Q: The target is the bacterial twitching motility protein PilT, with this sequence: MRLLLDTSTFLWWITDSDRLSKKGRDLLAGGRHDVWFSAVSSWEIVIKAALGRVTLPRDSEHFIAEQISINAFQVLPIHLKHTLKVASLPSLHRDPFDRLLIAQALSEDFTILSGDSQVAAYPVPVVW

The starting design is a 63-residue minibinder: MDESGFTPDERRAVRMFRTLAPRHMNLLERARGDGAKRAQLLAQLARAVRYFARRFAWLRAQQ

Predicted complex (target, then binder):
Amino acid sequence: MRLLLDTSTFLWWITDSDRLSKKGRDLLAGGRHDVWFSAVSSWEIVIKAALGRVTLPRDSEHFIAEQISINAFQVLPIHLKHTLKVASLPSLHRDPFDRLLIAQALSEDFTILSGDSQVAAYPVPVVW
Amino acid sequence: MDESGFTPDERRAVRMFRTLAPRHMNLLERARGDGAKRAQLLAQLARAVRYFARRFAWLRAQQ
């Protein structure tokens, strides 16, 4: 299975949070699936950290890069086709980060690892 | 391992590494036969080991 993390799942994994589901934790810890971190999520974290909505132990650039490396996550860049795919999504909610992540998953055949019911409402594979 | 002499933060750091180490071992096994991928994974594992070693040393120094 090709797993794409949403932003909350990434943050809950790297902080050992109980909010990460048992199934989600087992999928990540097992190392049996390709796990991908999206540039969408790093963009969201940088914005939220600058706004004071998320607190990181150090500056976001070094911290995010370090966590991707120590967890052996693959990085999904943003391509033009991902941004254009957003136009085909139903208008189910307004979060532009979620919508671009969903568009990436549809474009690249990922399953999203997310506990967000708003993400699960889209026609995209979701596990939790 | 006996965690009775550790602070809560030290126990969390140990637990996180114990969770992460099997992931790296399984990734290395899946990359059997791909020398370039295995080299990348070994470098990432080495970074993970150094990260948690530094974290644990820092936590000890706060006592």
């Amino acid at each position: 299975m090709r797993l794409l993390l949403d932003t909350s799942t990434f943050l809950w994994w790297i902080t050992d949070s109980d909010r990460l589901s048992k199934k989600g934790r087992d999928l990540l810890a097992g190392g049996r699936h390709d796990v991908w971190f999206s540039a969408v999520s790093s963009w969201e974290i940088v914005i939220k950290a600058a706004l004071g909505r998320v607190t990181l132990p150090r500056d976001s650039e070094h911290f995010i890069a370090e966590q991707i490396s120590i967890n052996a996550f693959q990085v999904l860049p943003i391509h033009l086709k991902h941004t254009l795919k957003v136009a085909s999504l139903p208008s189910l909610h307004r979060d532009p980060f979620d919508r671009l992540l969903i568009a990436q998953a549809l474009s690249e055949d990922f399953t999203i690892l997310s506990g967000d019911s708003q993400v699960a409402a889209y026609p995209v594979p979701v596990v939790w | 391992m006996d965690e009775s002499g550790f602070t809560p933060d030290e126990r969390r750091a140990v637990r996180m590494f114990r969770t992460l180490a099997p992931r790296h071992m399984n990734l290395l096994e899946r990359a059997r036969g791909d020398g370039a991928k295995r080299a990348q994974l070994l470098a990432q594992l080495a970074r993970a080991v150094r990260y948690f070693a530094r974290r644990f040393a820092w936590l000890r120094a706060q006592q």

Where do the two meet?

A: All structures and outcomes here come from computation, not from experiment. The binder's first helix lies along target Trp13 and Asp16 and the stretch from Leu28 to Val35, much of it loop, and also reaches target Ile70 to Phe73. Its second helix sits against the target helix bearing Glu66, Gln67, Ser69 and Ile70. The site offers acidic side chains, exposed backbone and some nonpolar surface.

Q: Each round is compared with the parent sequence, the best design so far. In the first, is the binder variant Arg23Gly + Ala48Leu an upgrade or a downgrade?

A: A large predicted downgrade. In the parent, Arg23 on the first helix hydrogen-bonds to the backbone of target Leu28, Asn71 and Ala72, while Ala48 on the second rests against target Ile70. The variant cannot be placed reliably on the target. Glycine has no side chain to make those bonds and leucine may crowd Ile70, but their effects cannot be separated here.

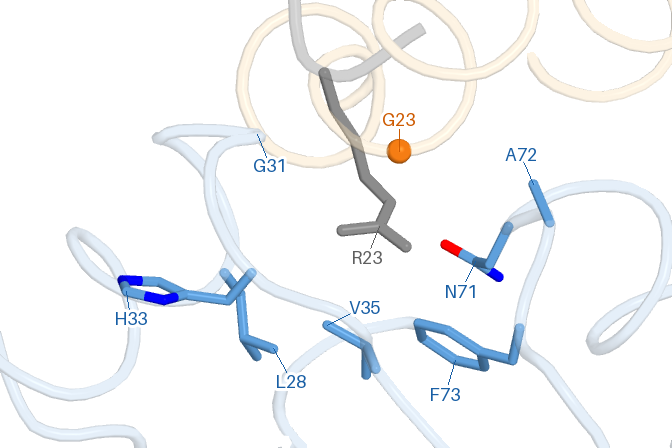
Arg23Gly, with the old side chain in gray, the new residue in orange, and target residues including Leu28, Asn71 and Ala72 in blue. Here and below, any dashes link polar atoms that lie close in one sampled model; some don't hold up in repeat predictions, and the text doesn't count them.

Q: Can Tyr51Gln be regarded as beneficial for engaging the target?

A: No, it is predicted to be highly detrimental. Tyr51, on the binder's second helix, lies against target Glu66 and Ile70 and hydrogen-bonds to Gln67. With glutamine, no dependable binding arrangement emerges, perhaps because a smaller polar group cannot replace the ring's broad surface.

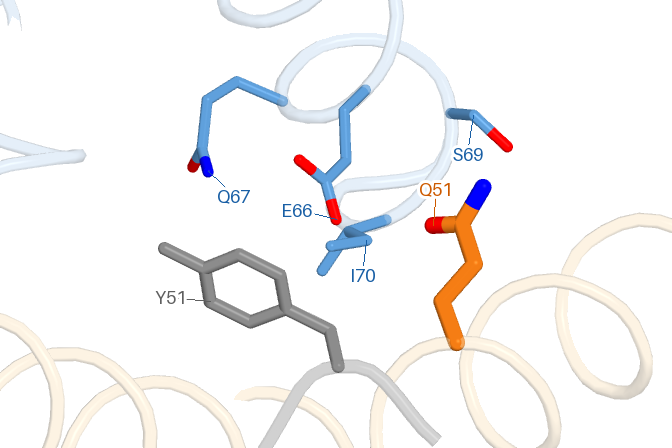
Tyr51Gln beside target Glu66, Gln67, Ser69 and Ile70.

Q: True or false: Arg47Glu makes this a weaker binder.

A: False, it is predicted to bind more strongly and becomes the parent sequence. On the second helix, Glu47 hydrogen-bonds to target Ser69 as arginine does, and adds contact with Ile70. That packing may help, though the new acid also sits near the like charge of target Glu66.

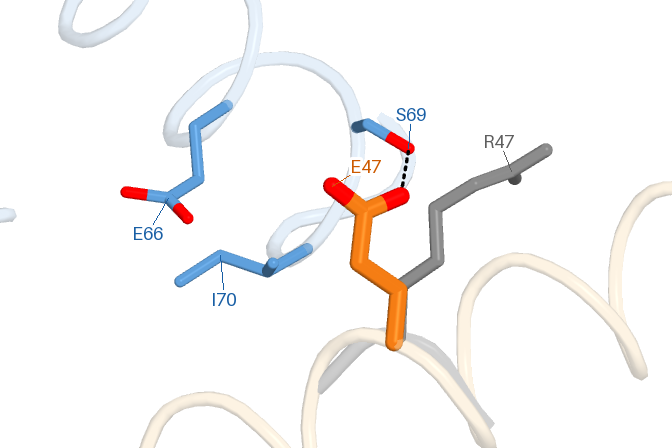
Arg47Glu with target Glu66, Ser69 and Ile70.

Q: What does Pro22Gly do to affinity?

A: It raises predicted affinity and is carried forward. Either residue only grazes target Ala29, but binder Leu20 gains contact with target Ile70, and binder Arg30 with target His33. Proline disrupts helical hydrogen bonding, so removing it may let the first helix settle better.

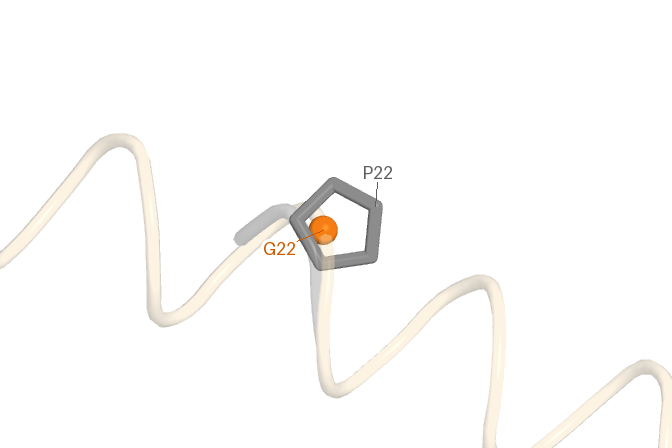
Pro22Gly, with no target residue near enough to be drawn.

Q: Is Tyr51Phe an upgrade or a downgrade?

A: Neither; it is modelled as a sideways move, so tyrosine stays. Phenylalanine keeps the packing against target Glu66 and Ile70 but gives up the hydrogen bond to Gln67, and binder Arg30 loses touch with target His33. The ring appears to matter more than its hydroxyl.

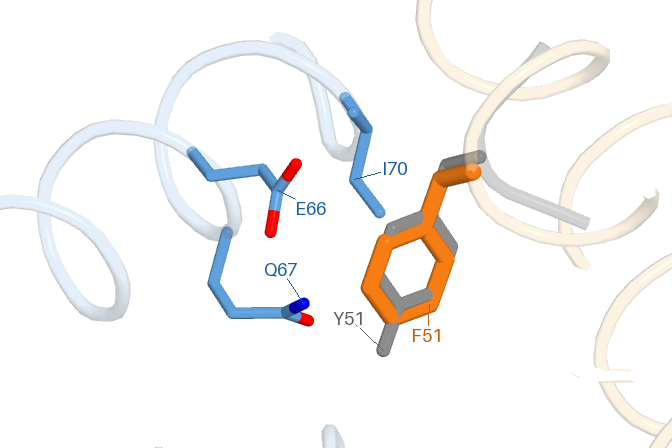
Tyr51Phe next to target Glu66, Gln67 and Ile70.

Q: Does Glu47Gln count as beneficial?

A: No, it is predicted to be inconsequential, and Glu47 remains. Both residues hydrogen-bond to target Ser69 and lean on Ile70, although binder Arg30 again leaves target His33. A negative charge seems unnecessary, so the earlier gain may reflect a better-fitting side chain or the removal of arginine.

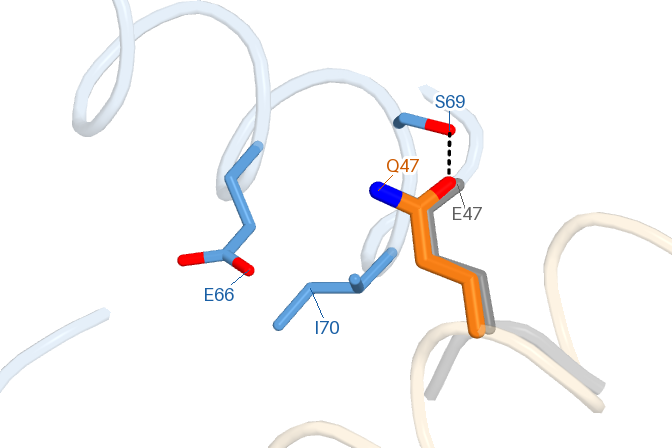
Glu47Gln alongside target Glu66, Ser69 and Ile70.

Q: True or false: Arg23His weakens binding.

A: True, predicted binding becomes far weaker. Arginine bonds to the backbone of target Leu28, Asn71 and Ala72 and rests against Ala29 and Phe73. Histidine trades all this for packing and a backbone hydrogen bond at target Gly31, while binder Arg30 loses contact with target Arg32 and His33. Histidine is probably too short to bridge the two target segments.

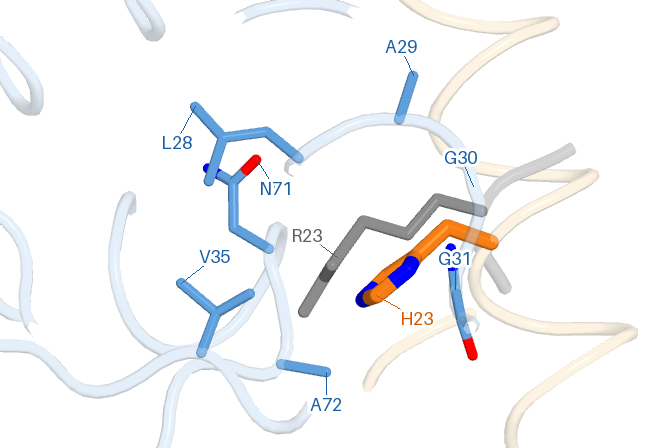
Arg23His among target residues including Leu28, Gly31, Asn71 and Ala72.

Q: How does Arg12Glu affect affinity?

A: It sharply lowers computed affinity. Arg12, on the binder's first helix, lies against target Asp16, and glutamate puts a negative charge beside that acid. Repulsion is the likely cause. The contact between binder Arg30 and target His33 also goes, but that happens in neutral rounds too.

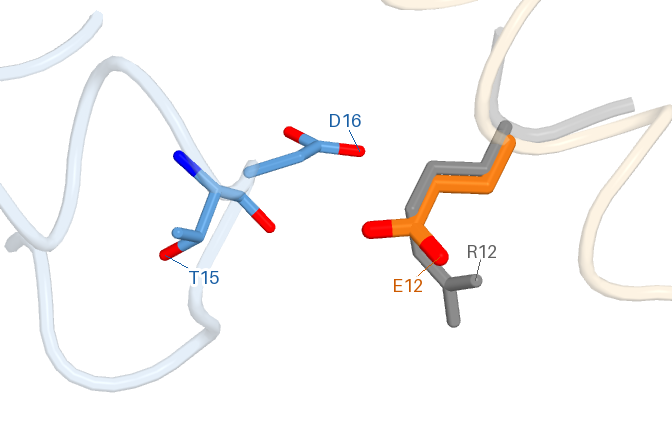
Arg12Glu near target Thr15 and Asp16.

Q: For binding to the target, is Arg23Leu an upgrade or a downgrade?

A: A large downgrade in the prediction, which finds no trustworthy placement for the binder. Leucine offers nonpolar surface, but its side chain cannot replace arginine's hydrogen bonds to target Leu28, Asn71 and Ala72. Together with the histidine result, this suggests the position needs both reach and hydrogen-bond donors.

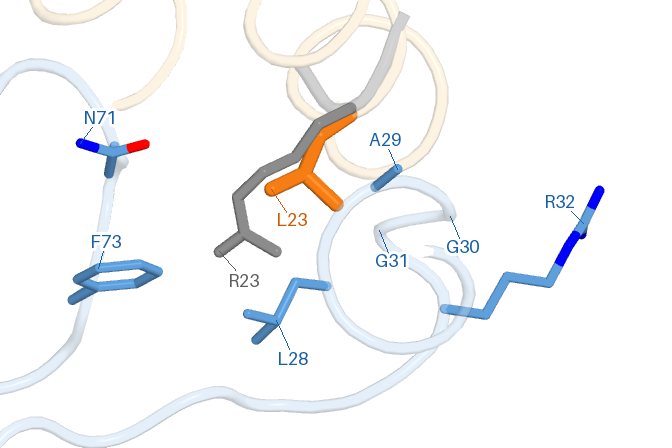
Arg23Leu laid onto the earlier design's pose, with target residues including Leu28, Ala29, Asn71 and Phe73.

Q: Can Leu20Phe + Arg54Lys be considered beneficial?

A: No, the pair is predicted to be very detrimental. On the first helix, Phe20 touches target Ile70 and Asn71 just as leucine does. On the second, Arg54's salt bridge to target Glu66 disappears, and lysine finds no lasting partner. The lost bridge, the bulkier ring or both could be responsible.

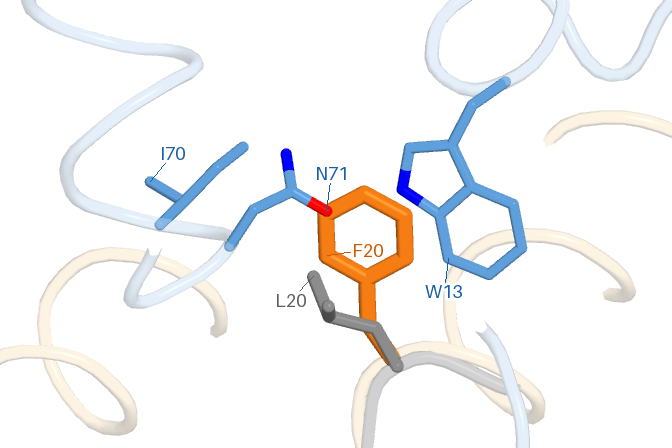
Leu20Phe with target Trp13, Ile70 and Asn71.

Q: True or false: Met16Lys gives a weaker binder.

A: True, it is expected to bind more weakly. Met16, on the binder's first helix, sits against target Thr15 and Asp16. Lysine instead contacts target Trp13 and hydrogen-bonds to its backbone. Binder Leu20 also picks up Trp13, but binder Arg12 loses target Asp16. The new contacts apparently fail to repay those lost around that aspartate.

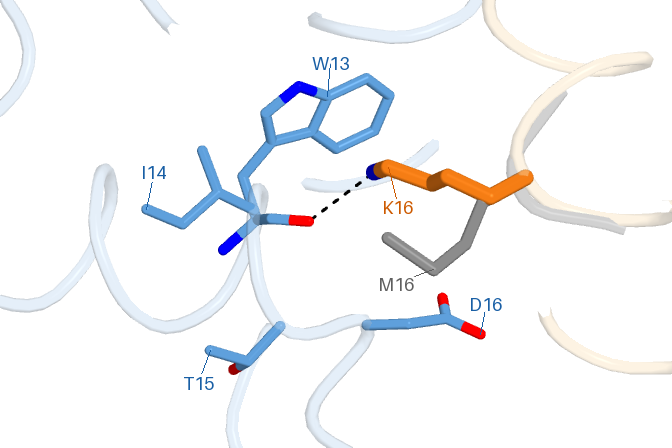
Met16Lys beside target Trp13, Ile14, Thr15 and Asp16.

Q: What does Leu27Lys do to affinity?

A: It lowers predicted affinity. Lysine keeps this first-helix position's contact with target Gly31 and adds Ala72, but its neighbors shift. Binder Asn26 no longer rests on Gly31, and binder Arg30 moves its hydrogen bond from the backbone of target Gly31 to that of Arg32 and leaves His33. Leucine may better preserve the fit along this loop.

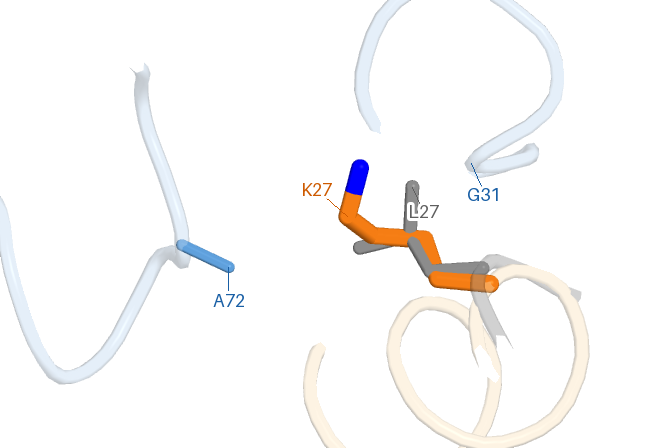
Leu27Lys with target Gly31 and Ala72.

Q: Is His24Tyr + Met25Lys an upgrade or a downgrade?

A: A predicted upgrade, and both first-helix substitutions join the parent sequence. Tyr24 keeps histidine's hydrogen bond to the backbone of target Ile70 and adds packing against Ile70 and Ala72. Position 25 has no persistent target contact either way. Elsewhere, binder Arg23 gains a backbone-to-backbone bond with target Ala29, binder Gln44 swaps packing against target Ser69 for a bond to its backbone, and binder Leu20 leaves Ile70. The larger ring is a plausible cause, but neither substitution is tested alone.

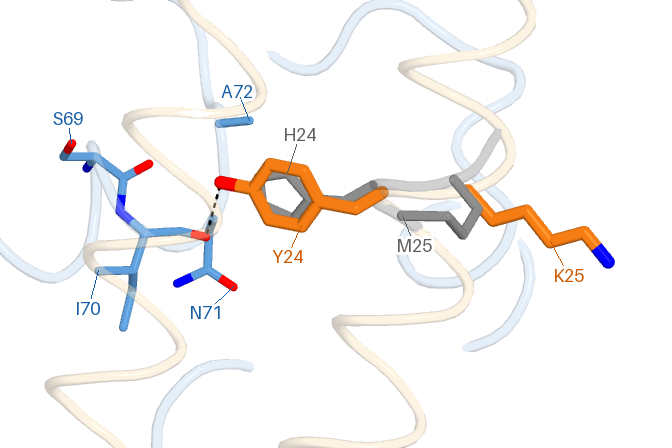
His24Tyr + Met25Lys with target Ser69, Ile70, Asn71 and Ala72.

Q: Is Leu20Trp beneficial for engaging the target?

A: No, it is modelled as detrimental. Leucine touches target Asn71; tryptophan keeps that contact, reaches Trp13, and hydrogen-bonds to Asn71 and the Ile70 backbone. However, binder Arg23 loses its bonds to target Ala29 and Ala72 and its contact with Phe73. The bulky ring seems to gain its contacts at the expense of a more valuable neighbor.

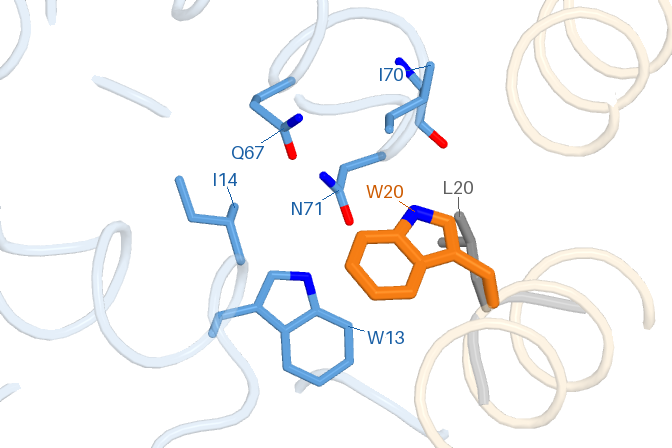
Leu20Trp among target Trp13, Ile14, Gln67, Ile70 and Asn71.

Q: True or false: Gly22Phe makes the binder weaker.

A: False; predicted binding barely shifts, and glycine is retained. Phenylalanine settles against target Ala29, which glycine only brushes, with no evident benefit. Since such different residues fare alike, the earlier gain here probably comes from removing proline.

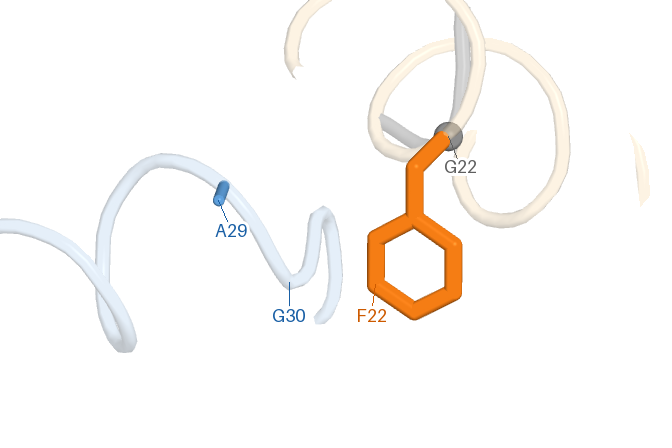
Gly22Phe next to target Ala29 and Gly30.

Q: What happens to affinity with Tyr51Lys?

A: Computed affinity falls. Lysine still lies against target Glu66 and Ile70 and forms a salt bridge with Glu66, while the hydrogen bond to Gln67 goes. Phenylalanine loses that bond without harm, so the missing ring is the likelier cost, perhaps partly offset by the charge pairing.

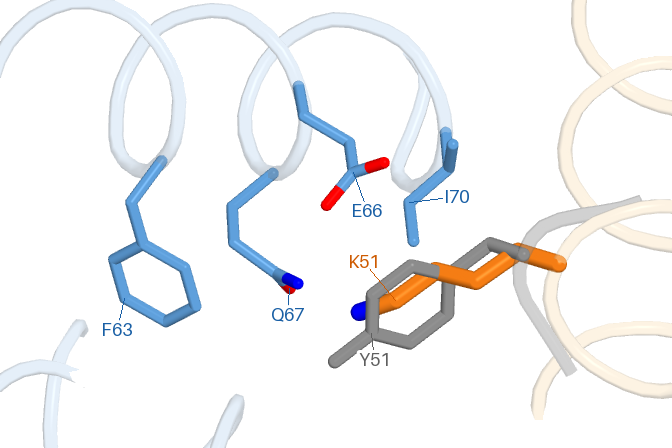
Tyr51Lys with target Phe63, Glu66, Gln67 and Ile70.

Q: Is Arg30Trp an upgrade or a downgrade?

A: A large predicted downgrade. Arg30, on the binder's first helix, hydrogen-bonds to the backbone of target Gly31, lies against Arg32 and forms a salt bridge with Asp34. With tryptophan, the binder's position on the target becomes uncertain. A rigid, uncharged ring presumably cannot serve both the loop backbone and the acid.

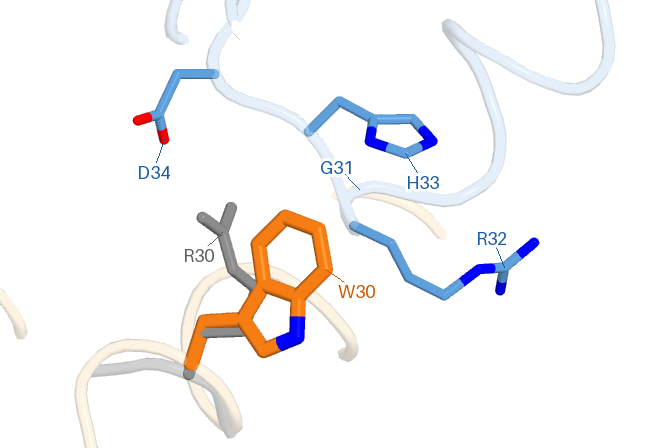
Arg30Trp beside target Gly31, Arg32, His33 and Asp34.

Q: Which design comes out best overall?

A: The one carrying Pro22Gly + His24Tyr + Met25Lys + Arg47Glu. Its interface is modelled with confidence, and it is predicted to bind far better than the start. Its sequence is: MDESGFTPDERRAVRMFRTLAGRYKNLLERARGDGAKRAQLLAQLAEAVRYFARRFAWLRAQQ

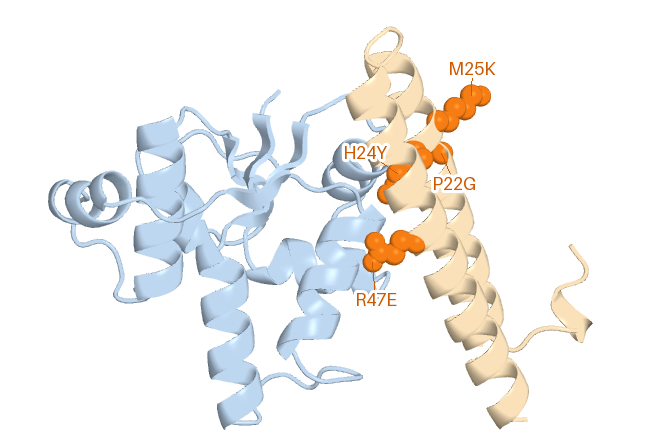
The whole final complex, with the target in pale blue, the binder in pale orange, and side chains that differ from the start as orange spheres.

Q: So what does this target want from a binder?

A: The predictions favor arginines at binder positions 23 and 30, the first bridging the target backbone at Leu28, Asn71 and Ala72, the second engaging target Gly31 and Asp34. Near target Asp16, they favor keeping binder Arg12 and Met16. Around target Ile70, they favor an aromatic ring at binder position 51, glutamate or glutamine at 47, and tyrosine at 24, the last assessed only together with Lys25. Binder position 22 accepts glycine or phenylalanine and appears better without proline.

They argue against an acid at binder position 12, lysine at 16, 27 or 51, glutamine at 51, and replacing Arg23 or Arg30. Leucine is preferred to tryptophan at 20, while Phe20 and Lys54 are disfavored as a pair. Extra contacts alone do not ensure better predicted binding, especially when they disturb the arginines on the first helix.